Editing a minibinder against an Mth938-like domain-containing protein

The target is an Mth938-like domain-containing protein.

Target sequence: MRQPPSIDAWGGGGFRVAGVWRPGSLLILDDQPRDWAVSALSDLTPEAFAEVFAAGGAVEFVLLGTGLNNALPPRPVRDALKAAGVGLEFMSTEAAARTYNVLASEGRRLAAALIAV

Starting binder: MSEEESEKRRKLKEWAYNLLIEQLEQKESLFKEYQETGDGLEEVIEYFLDSLEDQFRFFKILLKAVDKL

The two are predicted to dock like this:
Amino acid sequence: MRQPPSIDAWGGGGFRVAGVWRPGSLLILDDQPRDWAVSALSDLTPEAFAEVFAAGGAVEFVLLGTGLNNALPPRPVRDALKAAGVGLEFMSTEAAARTYNVLASEGRRLAAALIAV
Amino acid sequence: MSEEESEKRRKLKEWAYNLLIEQLEQKESLFKEYQETGDGLEEVIEYFLDSLEDQFRFFKILLKAVDKL
């Protein structure tokens, strides 16, 4: 039985995931929370999604939390995800966390990439 | 279904539908901001056109998930 983690809280530079506090930005891939070395949308590059690309078609969508406010991600990032056949939806980190919690139980091949606020 | 359980379900559905509206508002605000300034508007329009099918697919997925709550 698949049990994706829930994002219980956000803010203060981190997230509470399945009851455990994690400082810094968050990548959830294959239902596993992972540290994500990204602190601002303006610094985001395709290399930040290396683990998503390595999953080789296992990821249908990335939910990108852009930080405190929604903003258009850099073009190289949008192009790289499109070239890999990975859908990209972006929104503020708070909106992305709430959306992930709704979608995670759907059996969708979904990754979350959330810049800490 | 108990009265307490029914109220919790109604609040969850309301919260989830508000999330759908928020998704649309975030896309609208990006477009409106760039439309008003003109700076970067072509890039935002290109983004929407290039990703339109994926955006509709995502919204259908989200709508179905909300409806199951």

All structures and binding effects here are computed, and only experiments could confirm them.

1. We begin with A65->V in the binder's second helix, where alanine rests against target E106. The edit is predicted to be neutral. Valine also reaches target L103, but that extra hydrophobic contact is apparently too little to matter, so the starting design remains the incumbent.

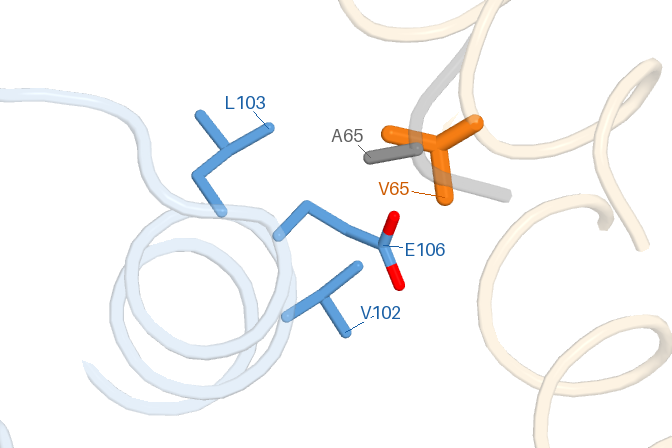
A65->V beside target V102, L103 and E106, with the old side chain gray, the new one orange and target residues blue. Throughout, dashed lines are the polar contacts of just the one model drawn; the text goes by what most predictions agree on, which may be fewer bonds.

2. Next come L19->Y, Q26->N and F58->Q. In the first helix, L19 lies against target R98 and V102, while Q26 touches target N70 and M91 and hydrogen-bonds to S92. F58, in the second, sits among target F61, L63, E89 and L103. Predicted binding is unchanged, and the incumbent stays. The binder shifts: Y19 meets target M91, N26 hydrogen-bonds to N70 and the F90 backbone, and Q58 makes little contact. New interactions may offset the lost aromatic packing.

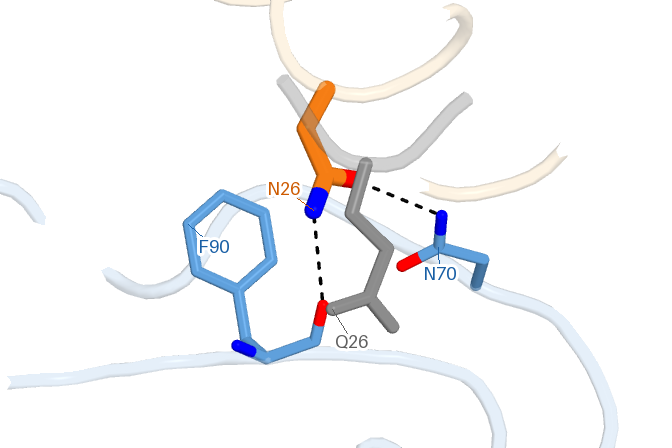
Q26->N with target N70 and F90, the old binder overlaid on the new pose.

3. D54->S replaces a second-helix aspartate that only grazes target F61, G87 and E89. Computed binding holds level, so we keep aspartate. Serine hydrogen-bonds to target E89, but binder R57 and I61 lose contact with target F61, perhaps cancelling the gain.

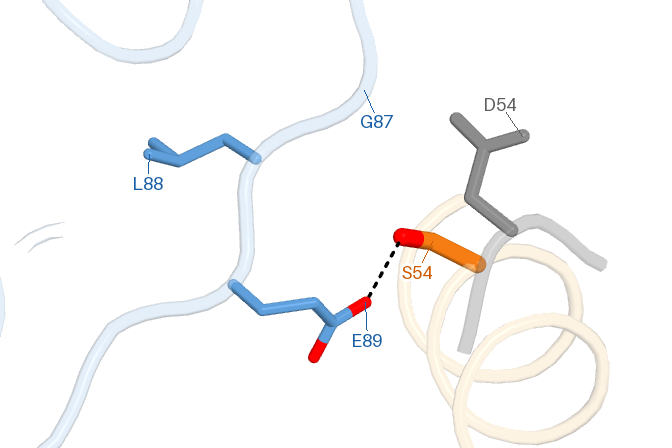
D54->S near target G87, L88 and E89.

4. This round pairs E43->Q with F58->L. E43 touches target L72 and forms a salt bridge with R78; F58 occupies the patch around target F61 and L103. Computed binding goes down, and both edits are dropped. No reliable pose emerges, so we cannot tell whether the lost charge, the lost ring or their combination is responsible.

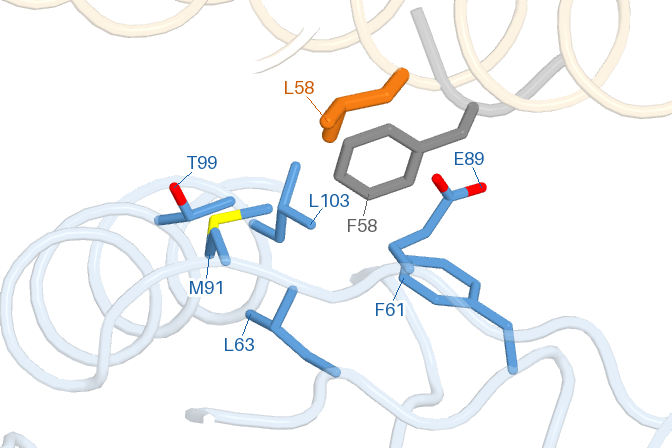
F58->L among target F61, L63, E89, M91, T99 and L103.

5. Now we try L30->W, Q55->Y and A65->L. First-helix L30 contacts target A71 and F90, second-helix Q55 brushes target E89, and A65 meets target E106. The set is predicted to be neutral and is left behind. W30 additionally covers target N70 and L72, L65 adds V102 and L103, and Y55 still only skims E89. Bulk fits, but losses elsewhere, including binder E22's salt bridge to target R98, may balance it.

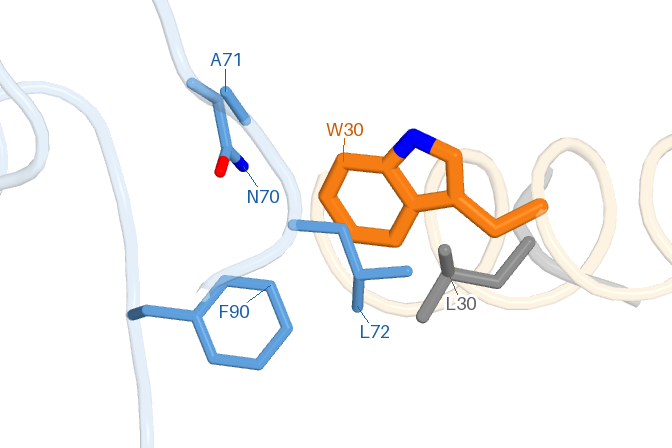
L30->W with target N70, A71, L72 and F90, the old binder overlaid on the new pose.

6. R57->I and A65->H both alter the second helix. R57 pairs with target E60 and leans on F61, while A65 borders target E106. Together they are predicted to diminish binding, and the incumbent stands. Without a dependable pose, we can only suspect the missing salt bridge or a poor fit for the polar histidine ring.

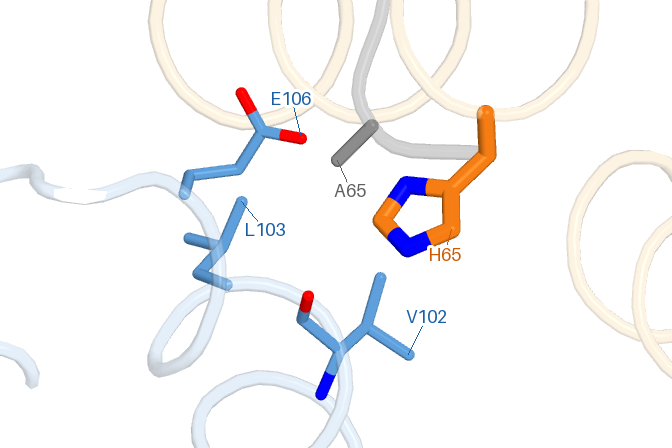
A65->H near target V102, L103 and E106, overlaid on the incumbent's pose.

7. I61->M changes a second-helix residue lying against target F61 and R108. Predicted binding is unchanged, and isoleucine stays. Methionine retains only the F61 contact, suggesting that another hydrophobic side chain can serve here.

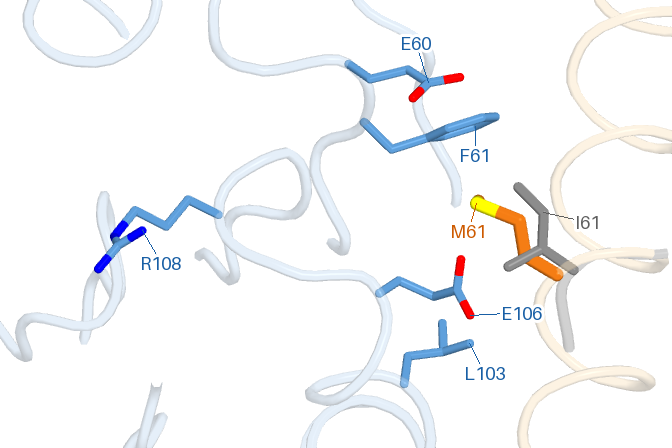
I61->M among target E60, F61, L103, E106 and R108.

8. Here we combine E43->G, Y47->F and K68->N, all in the second helix. E43 and Y47 both touch target L72; E43 also pairs with R78, Y47 contacts F90, and K68 forms a salt bridge with target E106. Computed binding stays about the same, so nothing is carried forward. G43 loses steady contact, N68 hardly reaches target E106, and F47 lies against L72 and R78. Neither salt bridge seems essential in this combination.

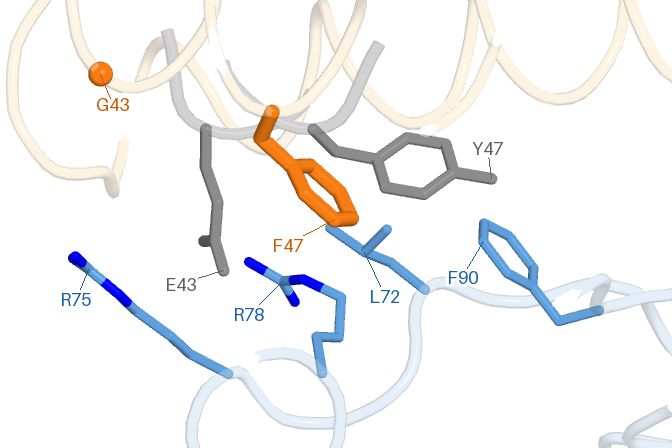
Y47->F and E43->G near target L72, R75, R78 and F90.

9. In the first helix, L19->I and L30->V replace leucines that contact target R98 and V102, and target A71 and F90, respectively. The pair is predicted to be deleterious and is discarded. The binder cannot be placed reliably. Both replacements branch close to the backbone, which may suit a helix less well, but their effects cannot be separated.

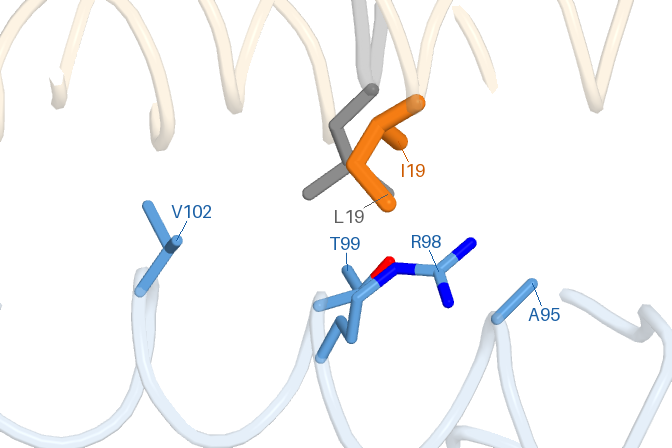
L19->I near target A95, R98, T99 and V102, overlaid on the incumbent's pose.

10. Y47->V, on its own, replaces the ring resting on target L72 and F90. Predicted binding is reduced, and tyrosine stays. There is no trustworthy pose to inspect, but since phenylalanine was tolerated in round 8, valine may simply be too short or too branched.

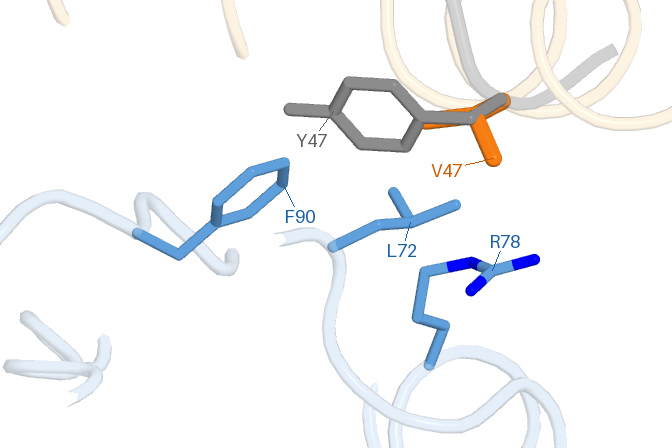
Y47->V near target L72, R78 and F90.

11. L19->M revisits the leucine against target R98 and V102. The edit is predicted to be neutral and is not kept. Methionine holds only the V102 contact, so touching R98 appears dispensable.

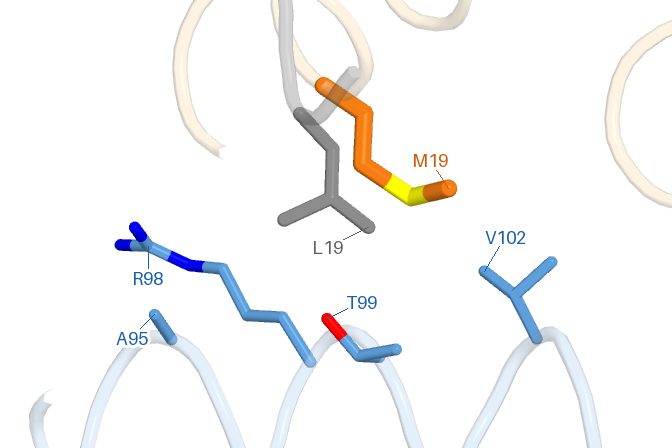
L19->M beside target A95, R98, T99 and V102.

12. We turn to S6->K, Q55->T and A65->V. S6, early in the first helix, has no lasting target contact; Q55 grazes target E89, and A65 touches target E106. Computed binding goes up sharply, and this becomes the incumbent. T55 nestles against target E89 and hydrogen-bonds to it, V65 adds L103, and K6 stays off the interface. Binder F31 also gains target L72. Because valine alone was neutral, threonine's hydroxyl is an attractive explanation, but no variant isolates it.

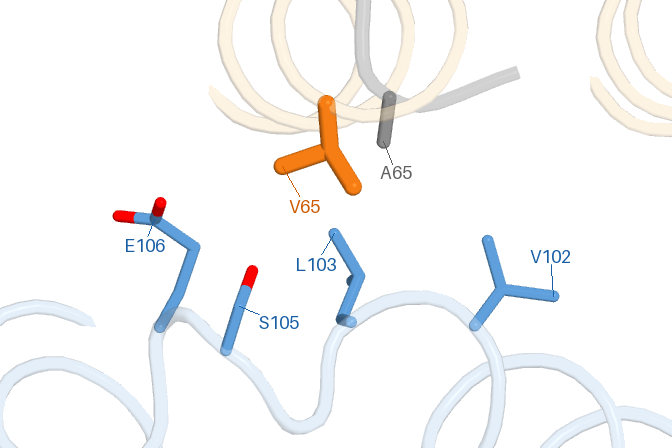
A65->V beside target V102, L103, S105 and E106.

13. The edits are K27->N, R57->Y and F59->M. In the new incumbent, first-helix K27 lightly touches target E89 and F90, R57 rests on target F61, and second-helix F59 skims target E89. Predicted binding is greatly reduced, and all are dropped. No credible pose is available to explain why. Removing positive charge near the target's E60 and E89 could contribute, as could disturbed packing within the binder.

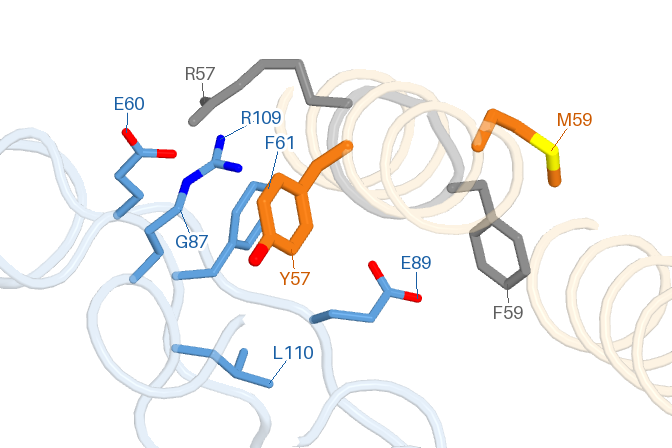
R57->Y and F59->M near target E60, F61, G87, E89, R109 and L110, overlaid on the incumbent's pose.

14. Y47->Q changes a tyrosine that now lies against target R75 and R78, hydrogen-bonding to R75. This is predicted to boost binding greatly, and it joins the incumbent. Glutamine stays against target R75 and hydrogen-bonds to R78, while binder D39 gains a salt bridge to R75. A flexible amide plausibly suits these arginines better than a ring, while keeping the reach that valine lacks.

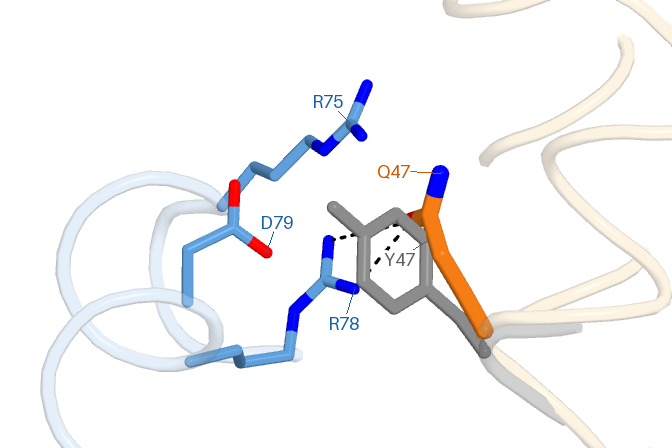
Y47->Q with target R75, R78 and D79.

15. With I61->K, we replace an isoleucine now in only light contact with target F61, L103, E106 and R109. Computed binding goes down steeply, so isoleucine remains. Lysine forms a salt bridge with target E60, but binder K27 loses target E89 and F90. Given methionine's earlier tolerance, charge here may pull the binder out of its preferred fit.

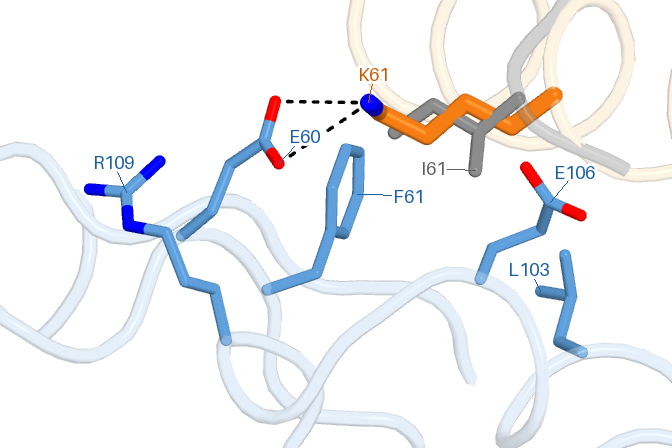
I61->K among target E60, F61, L103, E106 and R109.

16. Q23->Y alters a first-helix glutamine that touches target M91 and hydrogen-bonds to N70, E89 and the F90 backbone. The edit is predicted to be strongly deleterious and is rejected. Tyrosine lies against target E89, the binder shifts, and binder Q26 and K27 lose their bonds to target N70 and E89. The ring is probably too bulky.

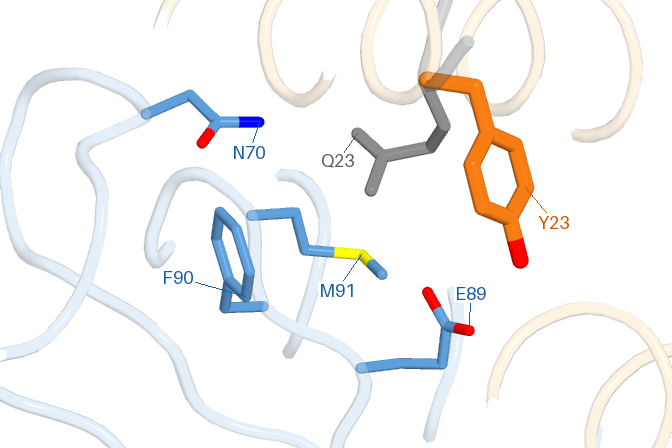
Q23->Y near target N70, E89, F90 and M91.

17. Q23->G removes that same side chain from beside target N70, E89, F90 and M91. Predicted binding is essentially unchanged, and glutamine stays. Glycine makes no steady contact, so tyrosine's penalty more likely reflects crowding than lost hydrogen bonds.

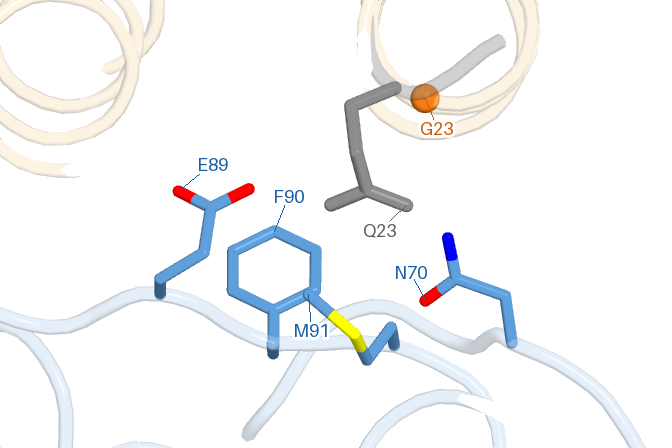
Q23->G near target N70, E89, F90 and M91.

18. G38->T changes a loop residue with no lasting target contact, and V66->I a second-helix residue that just brushes target V102. The pair is predicted to be beneficial and enters the incumbent. The longer isoleucine settles against target V102, while T38 stays off the interface. Better hydrophobic packing is a plausible cause, though an effect on the loop cannot be excluded.

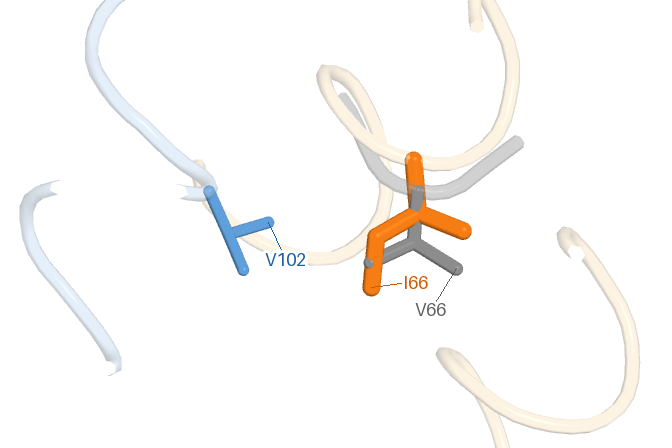
V66->I beside target V102.

19. K27->E comes with Q47->I. K27 forms a salt bridge with target E89 and lies against F90; Q47 engages target R75 and R78. The edits are predicted to diminish binding severely, and the incumbent stands. Neither new residue holds a steady contact. Glutamate may be repelled by target E89, and isoleucine's side chain cannot hydrogen-bond to R78, so either or both could be responsible.

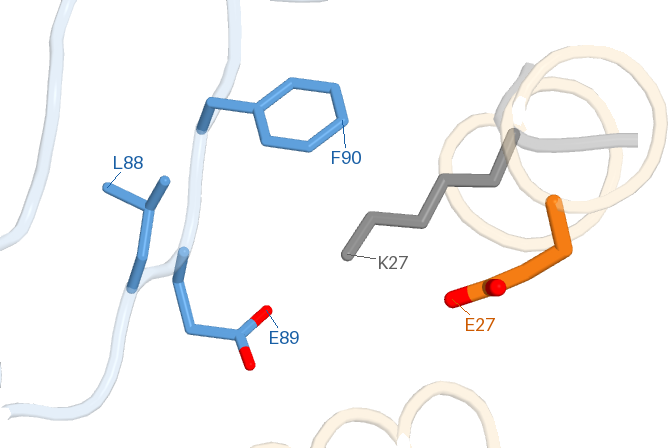
K27->E near target L88, E89 and F90.

The best design overall is the incumbent from round 18, carrying S6->K, G38->T, Y47->Q, Q55->T, A65->V and V66->I. Its modelled interface is confident, and its predicted binding is far better than at the start.

Final binder: MSEEEKEKRRKLKEWAYNLLIEQLEQKESLFKEYQETTDGLEEVIEQFLDSLEDTFRFFKILLKVIDKL

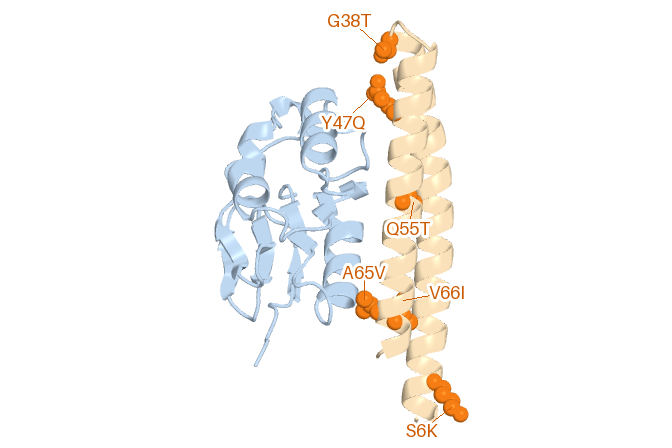
The final complex, with the target pale blue, the binder pale orange and side chains that differ from the start as orange spheres.

So what does this target want? The predictions favor hydrophobic side chains along its F61, L63, V102 and L103 surface, supplied by binder F58, I61, L62, V65 and I66, with W15 against target T99 and V102. Binder L30, F31 and Y34 cover the target's N70 to L72 loop.

Around these patches, the predictions favor matched polar groups. The clearest case is binder Q47 beside target R75 and R78. Binder T55 and K27 offer a hydroxyl and a positive charge to target E89, although neither was tested alone, and binder E43, D50 and K68 pair with target R75, K82 and E106.

The predictions argue against a bulky ring at binder position 23, lysine at 61 and valine at 47, and less certainly against an acid at 27 or replacing R57. Extra contacts alone often leave computed binding unchanged, so judge each by what the rest of the interface gives up.